# Nanobody swaps on the surface of a dynein light chain

Our target is the dynein light chain from Digenea.

Target sequence: MDRSYGRALRSMNDRVNTCIVKCVDMSEEMQQEAIAVSTTALQEYNIEKDIAKYIKKEFDKQYGPPWHCIVGRNYGSYVTHEVNHFIYFYSGQTAILLFRSG

Starting nanobody, numbered sequentially along the chain: QVQLQESGGGSVQAGGSLKLSCAASGRTRTFITIGWFRQAPGQDREFVATINILGSTEYADSVKGRFTISRDNAKNTGYLQMNSLKPEDTAVYYCAARAPGSRRPEGEFDYWGQGTQVTVSS

Backbone model:
Amino acid sequence: MDRSYGRALRSMNDRVNTCIVKCVDMSEEMQQEAIAVSTTALQEYNIEKDIAKYIKKEFDKQYGPPWHCIVGRNYGSYVTHEVNHFIYFYSGQTAILLFRSG
Amino acid sequence: QVQLQESGGGSVQAGGSLKLSCAASGRTRTFITIGWFRQAPGQDREFVATINILGSTEYADSVKGRFTISRDNAKNTGYLQMNSLKPEDTAVYYCAARAPGSRRPEGEFDYWGQGTQVTVSS
């Protein structure tokens, strides 16, 4: 369910130019992939659900399912993830949680 | 198909500055790594600088302290600020980029530009 709706996510300077990794269990190579895929998603889609879907599908393709992705602002999370398959980062004011568990 | 286009090349006197830009034709996914290489006549193409999406940079020893690589992820564009230019910096400068999900060995690039001439006169 989307936590943010509408055009607020369309600011490119707020969404793409300030990327801060908050918590990670993931190789540096995979972190770069996560940020690149997420940056593309933030430019292509305005709705948090569509951004999350794009990122999840790209990671399923590149690294094998099942990946999960949550995009939004001001949310808590508690998840179980596979070793070396977790990242939580901000791009601007948007928080992106991406992990593999299944 | 992605094609990279360099701009900002030209002629300058020694001690001068130039700024090169590298942009992709059309829309493309945000690059993992952007790099600059150069080739003088009769010589092998040589590494100049790279920057990855995390902002980590590498430079050839010959340009350290004079050149600065940067990128704008929103525009998916790379830049090379070249200061204190010397005649030995004269070369065709090539932009290179690594795509997300690349199957190439680490350190290799998926896309290359056509090159832009930089000429530094004494």
């Amino acid at each position: 369910m989307d936590r943010s709706y509408g055009r607020a996510l369309r600011s490119m300077n707020d969404r793409v130019n300030t990327c801060i990794v908050k918590c990670v269990d993931m190789s540096e190579e995979m972190q770069q992939e996560a940020i690149a895929v997420s940056t593309t998603a933030l430019q292509e889609y305005n709705i948090e659900k569509d951004i999350a879907k794009y990122i999840k599908k790209e990671f399923d393709k590149q690294y094998g399912p099942p990946w999960h992705c949550i995009v939004g602002r001001n949310y808590g999370s508690y998840v179980t993830h596979e070793v070396n398959h977790f990242i939580y980062f901000y791009s601007g004011q948007t928080a992106i949680l991406l992990f593999r568990s299944g | 198909q992605v094609q990279l286009q360099e701009s900002g090349g030209g002629s300058v006197q020694a001690g001068g500055s130039l700024k090169l830009s590298c942009a992709a034709s059309g829309r493309t996914r945000t690059f993992i790594t952007i790099g600059w290489f150069r080739q003088a006549p009769g010589q092998d193409r040589e590494f100049v600088a790279t920057i990855n999406i995390l902002g980590s940079t590498e430079y050839a020893d010959s340009v350290k302290g004079r050149f600065t690589i940067s990128r704008d992820n929103a525009k998916n564009t790379g830049y090379l600020q070249m200061n204190s230019l010397k005649p030995e910096d004269t070369a065709v400068y090539y932009c290179a980029a690594r795509a997300p999900g690349s199957r190439r060995p680490e350190g290799e690039f998926d896309y290359w530009g056509q090159g832009t001439q930089v000429t530094v006169s004494s």

Every structure and binding effect here is a computed prediction, and none is a measurement.

## CDR loops and the helix around the target's Ala36

We begin with Ile53Pro, in CDR2, where the binder's isoleucine rests against the target's Gln32, Ile35 and Ala36. The variant's predicted affinity falls sharply. No reliable pose emerges, so we have no new contacts to read, but proline restricts the backbone and may distort the loop. We keep the starting design as our parent sequence.

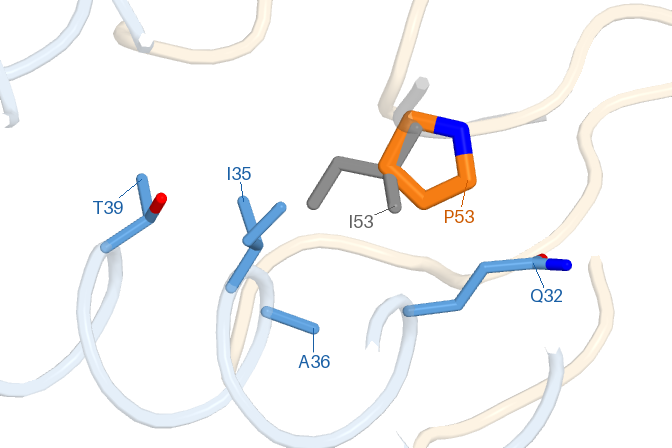
Ile53Pro, laid onto the earlier pose, with the old side chain gray, the new one orange and the target's Gln32, Ile35, Ala36 and Thr39 blue. Dashes in these pictures mark polar contacts in a single prediction; the text follows the consensus of the predictions, so the two can differ.

Round two is Thr30Tyr + Gly101Tyr. Thr30, in CDR1, lies against the target's Ala36 and Thr39 and hydrogen-bonds to Thr40 through both backbone and side chain. Gly101, in CDR3, offers only a backbone hydrogen bond to the target's Glu33. In this variant, the modelled interaction is greatly weakened. Tyr30 reaches the target's Gln43 but gives up Ala36 and both bonds to Thr40, while Tyr101 keeps its backbone bond and spreads over Glu33, Val37, Gln62 and Tyr63. I suspect the losses at position 30, though we cannot separate the swaps.

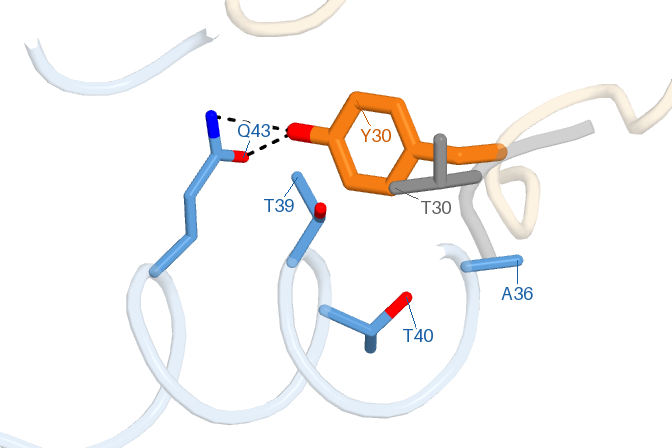
Thr30Tyr beside the target's Ala36, Thr39, Thr40 and Gln43.

Next comes Thr30Leu + Asn52Arg, replacing that same threonine and a CDR2 asparagine that touches the target's Gln32. The pair appears highly detrimental to predicted binding. The complex cannot be placed with confidence. Leucine has no hydroxyl for the target's Thr40, and arginine is much longer than asparagine, so either could be responsible.

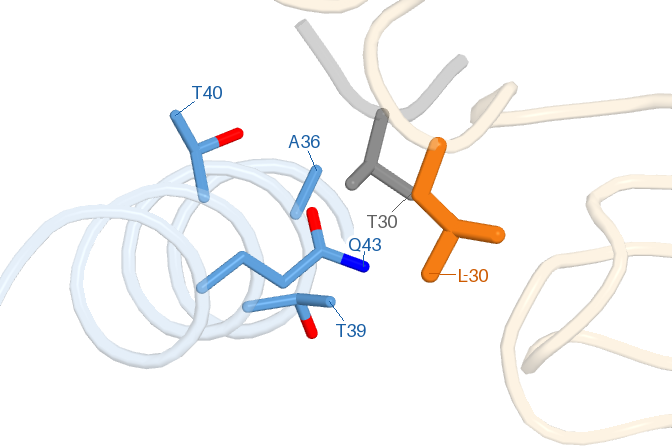
Thr30Leu with the target's Ala36, Thr39, Thr40 and Gln43.

## CDR2 and its neighbors

Now consider Ile53Val + Ser56Lys. Ile53 covers the target's Gln32, Ile35 and Ala36, while Ser56 has no steady partner. This mutant is expected to bind more avidly than the parent sequence. Valine keeps the same contacts with one less carbon, and Lys56 forms a salt bridge with the target's Glu28. The binder's Leu54 also gains the target's Ile35, although its Ala74 leaves Val16. The charge pair is a plausible contributor, and we carry both swaps forward.

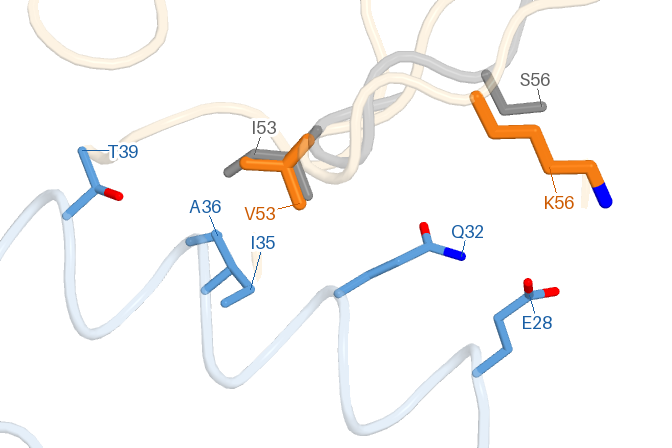
Ile53Val + Ser56Lys near the target's Glu28, Gln32, Ile35, Ala36 and Thr39.

Next door we try Leu54Trp, where the leucine now touches the target's Gln32 and Ile35. The predicted effect on binding is negative. Tryptophan keeps Ile35 and reaches Gln31 and the strand residue Val21, but loses Gln32, and the binder's Arg29 comes off the target's Thr40. Perhaps the large ring can only be accommodated at a cost elsewhere.

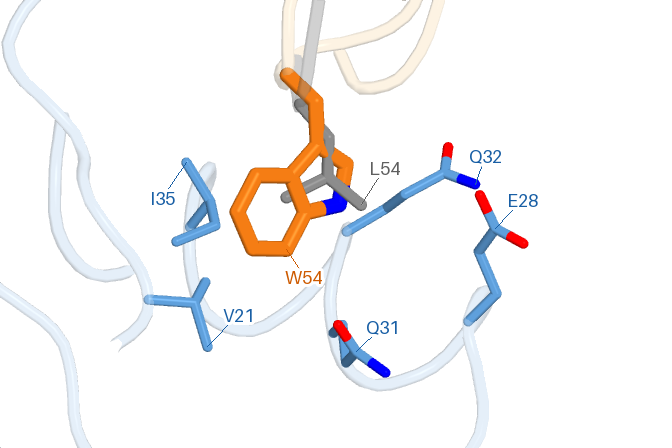
Leu54Trp among the target's Val21, Glu28, Gln31, Gln32 and Ile35.

Round six is Ile32Tyr, in CDR1, where the binder's isoleucine sits on the target's Gln32 and Glu33. Computed affinity drops steeply. Tyrosine keeps both contacts and adds a hydrogen bond to Glu33, but the whole pose shifts. Although the binder's Arg29 gains a salt bridge to Glu33, its Thr30 loses the target's Thr39 and the backbone bond to Thr40. The ring seems to pull the binder out of its preferred seat.

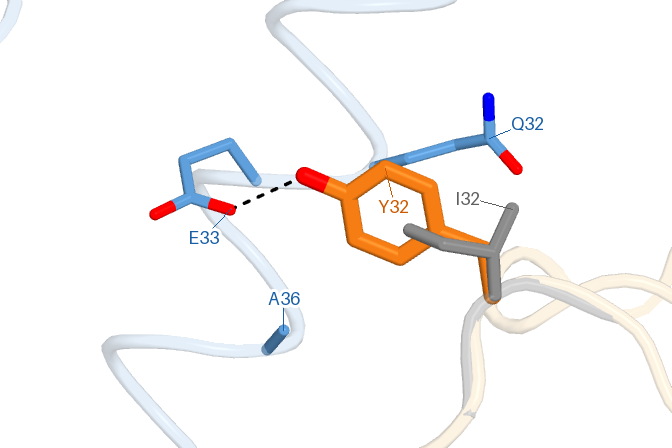
Ile32Tyr, with the old binder laid onto the new pose, beside the target's Gln32, Glu33 and Ala36.

With Ile32Pro + Val53Gly, we change the residue on the target's Gln32 and Glu33 together with the one on Gln32, Ile35 and Ala36. The predicted interaction is severely weakened, and no dependable pose is found. Proline constrains one loop while glycine strips a side chain from the other, and either might undo the packing against this helix.

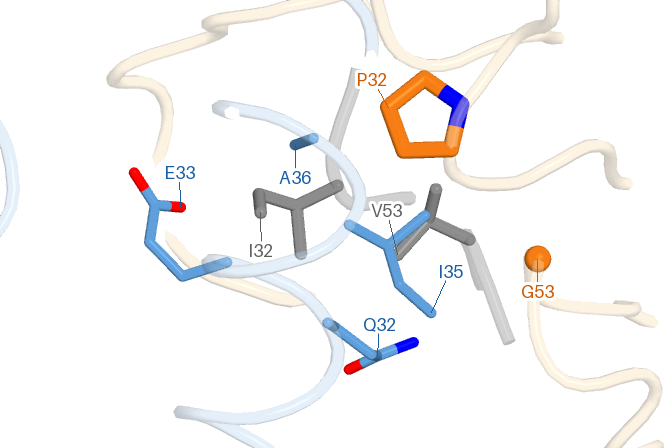
Ile32Pro + Val53Gly with the target's Gln32, Glu33, Ile35 and Ala36.

Then we have Lys56Ser + Asp110Gln. Lys56 pairs with the target's Glu28, whereas Asp110, in CDR3, makes no lasting contact. In the prediction, the combination appears detrimental to binding. Neither new residue holds on to the target, though the binder's Ile32 picks up Ala36. The missing salt bridge is the likeliest reason, but an indirect effect from position 110 remains possible.

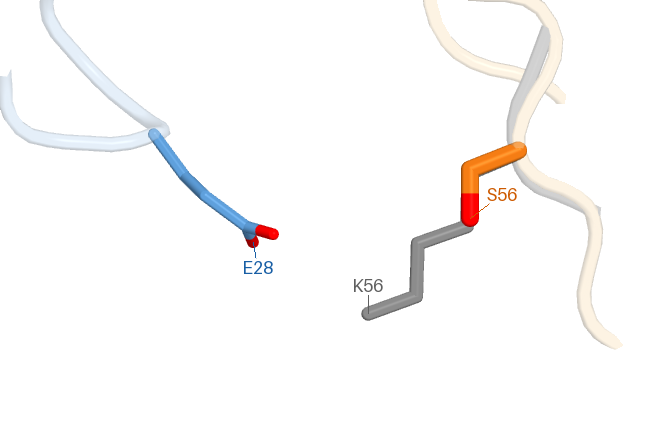
Lys56Ser and the target's Glu28.

Round nine, Leu54Val, returns to the leucine on the target's Gln32 and Ile35. The mutant is predicted to bind about as well as the parent sequence. Valine only grazes Ile35, which suggests that close packing here contributes little: the position accepts a smaller side chain more readily than tryptophan. We keep leucine.

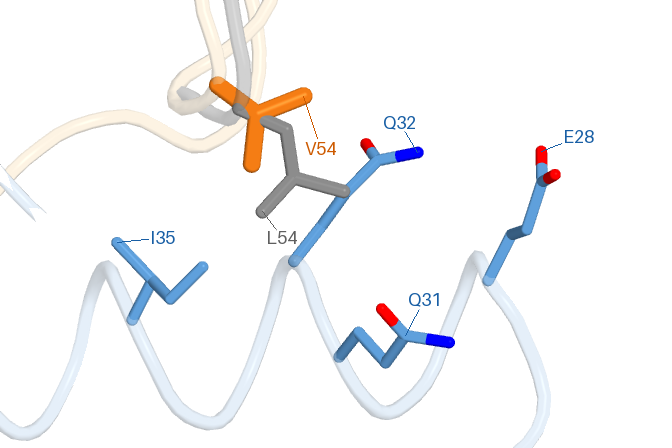
Leu54Val near the target's Glu28, Gln31, Gln32 and Ile35.

## Side chains of CDR3 and CDR1

Phe109Tyr adds a hydroxyl to a CDR3 residue with no steady target contact. The computed effect on binding is essentially neutral. Tyrosine finds no partner either, presumably because it is too far away, and phenylalanine stays.

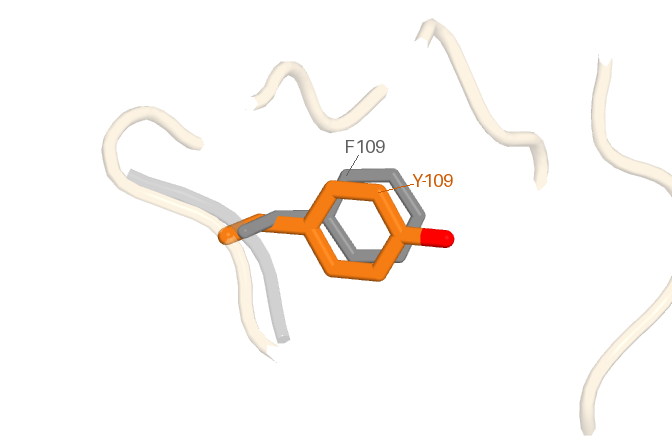
Phe109Tyr, with no target residue close enough to draw.

What about Phe31Glu? This CDR1 phenylalanine just brushes the target's Ala36. The variant's predicted affinity decreases dramatically, and we get no trustworthy pose. So faint a contact does not explain the result. The ring may support the loop from within, or a new negative charge may be unwelcome near an acidic surface.

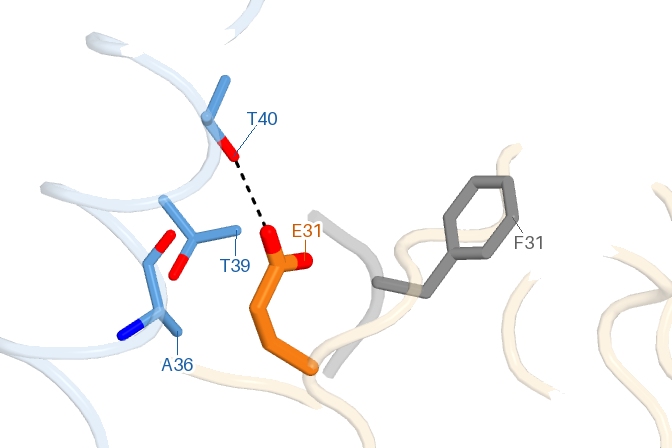
Phe31Glu beside the target's Ala36, Thr39 and Thr40.

Round twelve is Thr30Ser alone, removing a methyl from the residue that touches the target's Ala36 and Thr39 and bonds to Thr40. The modelled interaction is much weakened. Serine retains the packing and the backbone bond, but the side-chain bond to Thr40 disappears, and a backbone bond gained between the binder's Ala74 and the target's Gln43 does not compensate. Threonine's methyl probably helps aim its hydroxyl. Notice that tyrosine lost this same bond.

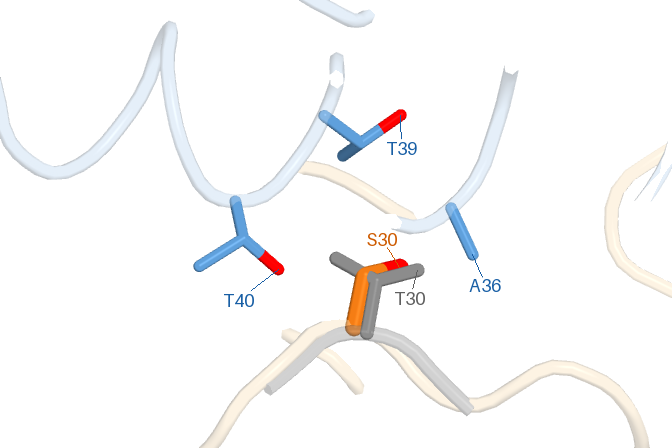
Thr30Ser with the target's Ala36, Thr39 and Thr40.

Now we take Gly101Phe, at the glycine whose backbone bonds to the target's Glu33. The swap appears beneficial to predicted binding. That bond survives, and the ring settles against Glu33, Val37, Phe59, Gln62 and Tyr63, likely burying a largely nonpolar patch that glycine left open. The pose shifts too: the binder's Arg29 trades the target's Thr40 for a salt bridge with its Glu58, and the binder's Arg98 pairs with the target's Glu29. Phe101 joins the parent sequence. Its resemblance to tyrosine adds to our suspicion of position 30 in round two.

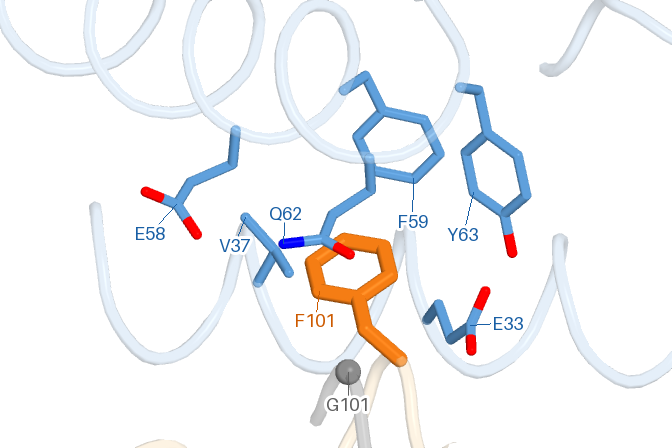
Gly101Phe among the target's Glu33, Val37, Glu58, Phe59, Gln62 and Tyr63.

## CDR2 and the framework

Round fourteen is Lys56Ser + Glu58Lys, both in the binder's CDR2. In the current pose, Lys56 no longer holds the target's Glu28, and the binder's Glu58 has no steady contact either. By prediction, this mutant should bind more avidly than the parent sequence. Neither new residue engages the target. Instead, hydrogen bonds appear in the framework, from the binder's Asp72 to the target's Asn17 and from its Asn73 to Val16 and Asn17.

The contacts do not show how the swaps cause this, although removing a negative charge may suit an acidic target. Lys56Ser was also part of round eight, but there it had a salt bridge to lose. We carry both swaps forward.

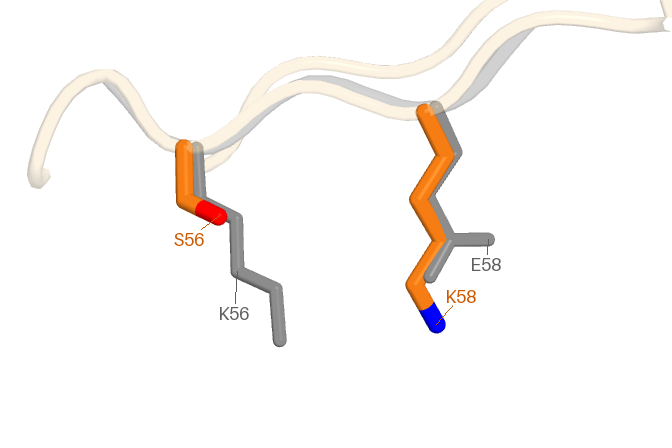
Lys56Ser + Glu58Lys, with no target residue near enough to be shown.

## Around the target's Glu33 and Thr40

We turn to Thr30Ser + Ile32Lys. Thr30 still holds the target's Ala36, Thr39 and Thr40, and Ile32 now lies against its Glu29, Gln32 and Glu33. The predicted effect on binding is strongly negative. Lys32 forms salt bridges with both glutamates, but the binder's Arg98 and Arg29 lose theirs, and Ser30 loses Ala36 and the side-chain bond to Thr40. Lysine may simply displace existing charge pairs, though serine was already costly by itself.

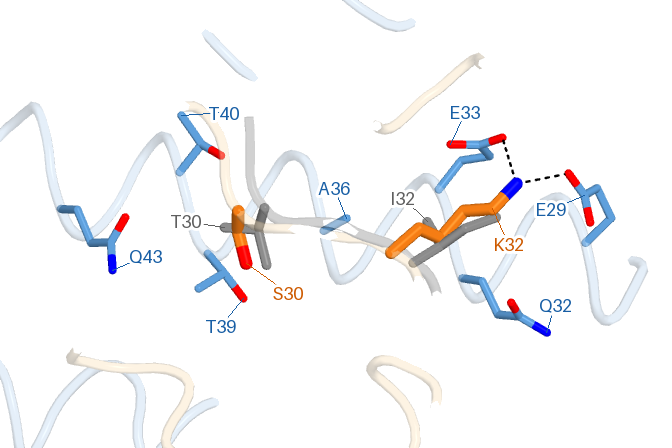
Thr30Ser + Ile32Lys along the target's Glu29, Gln32, Glu33, Ala36, Thr39, Thr40 and Gln43.

Ile32Lys + Phe101Leu changes that isoleucine on the target's Glu29, Gln32 and Glu33, along with the ring on its Glu33, Val37, Phe59, Gln62 and Tyr63. Computed affinity decreases markedly. Lysine again pairs with both glutamates, and leucine covers much of the patch but touches the target's Glu58 in place of Phe59. The binder's Thr30, though unchanged, loses Ala36 and its side-chain bond to Thr40. As with tyrosine, a longer residue at position 32 may unseat CDR1, but leucine could share the blame.

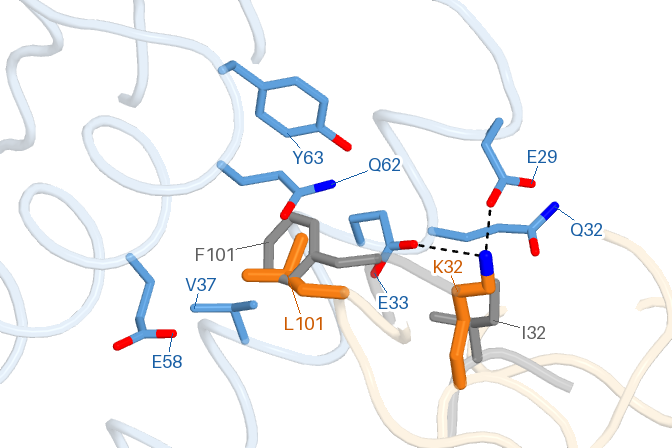
Ile32Lys + Phe101Leu with the target's Glu29, Gln32, Glu33, Val37, Glu58, Gln62 and Tyr63.

Round seventeen is Thr30Leu + Phe101His, replacing the threonine bonded to the target's Thr40 and the ring on the patch around Val37. The predicted interaction is greatly weakened. Leucine keeps the packing and backbone bond but cannot make the side-chain bond. Histidine hydrogen-bonds to the target's Glu33, Glu58 and Gln62, yet abandons Val37, Phe59 and Tyr63. Such polar bonds compete with water and may be a poor exchange for burial, though neither swap is isolated here.

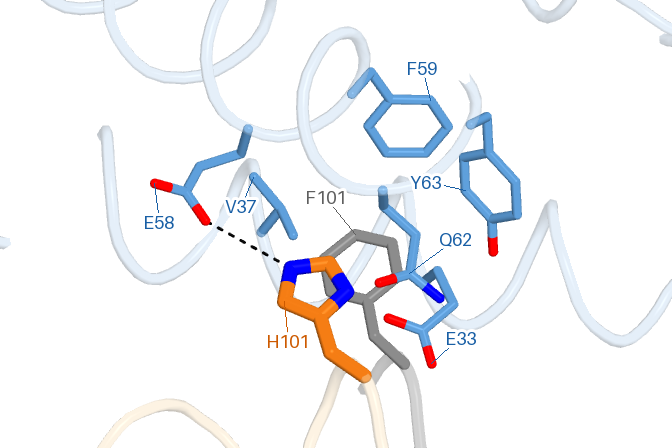
Phe101His among the target's Glu33, Val37, Glu58, Phe59, Gln62 and Tyr63.

## What this target asks of a binder

The best design comes from round fourteen and carries Ile53Val + Glu58Lys + Gly101Phe, with position 56 back to serine. It is predicted to bind far better than the start, with a confidently modelled interface.

Final sequence: QVQLQESGGGSVQAGGSLKLSCAASGRTRTFITIGWFRQAPGQDREFVATINVLGSTKYADSVKGRFTISRDNAKNTGYLQMNSLKPEDTAVYYCAARAPFSRRPEGEFDYWGQGTQVTVSS

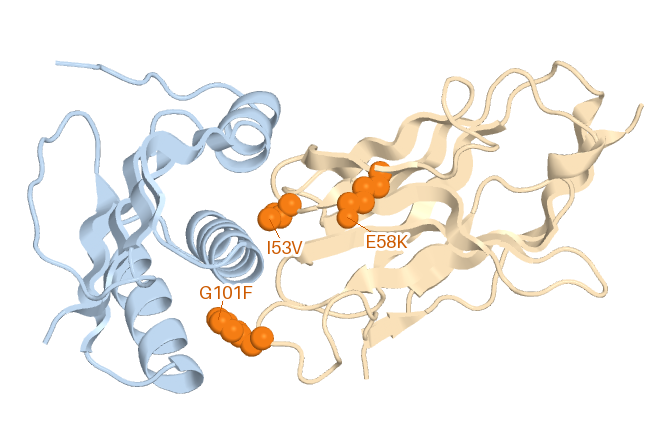
The final complex, with the target pale blue, the binder pale orange and side chains that differ from the start as orange spheres.

The predictions favor a binder seated snugly on the target's helix from Glu29 to Gln43. They want threonine at binder position 30, bonded to the target's Thr40, and compact, branched nonpolar residues at 32 and 53, here isoleucine and valine. They keep phenylalanine at 31 and favor another at 101, reaching the target's Val37, Phe59 and Tyr63. Around this core, the binder's Arg29 and Arg98 pair with the target's Glu58 and Glu29, and framework residues 72 to 74 meet its Asn13, Val16, Asn17 and Gln43. Position 54 accepts leucine or valine, and 109 either phenylalanine or tyrosine.

The same predictions argue against replacing Thr30, even with serine, and against glutamate at 31, tyrosine at 32, proline at 53 and tryptophan at 54. Lysine at 32 and leucine or histidine at 101 also look unpromising, though we saw them only in combinations. On this surface, a new hydrogen bond or salt bridge is expected to be worth little if it disturbs the contacts that seat the binder.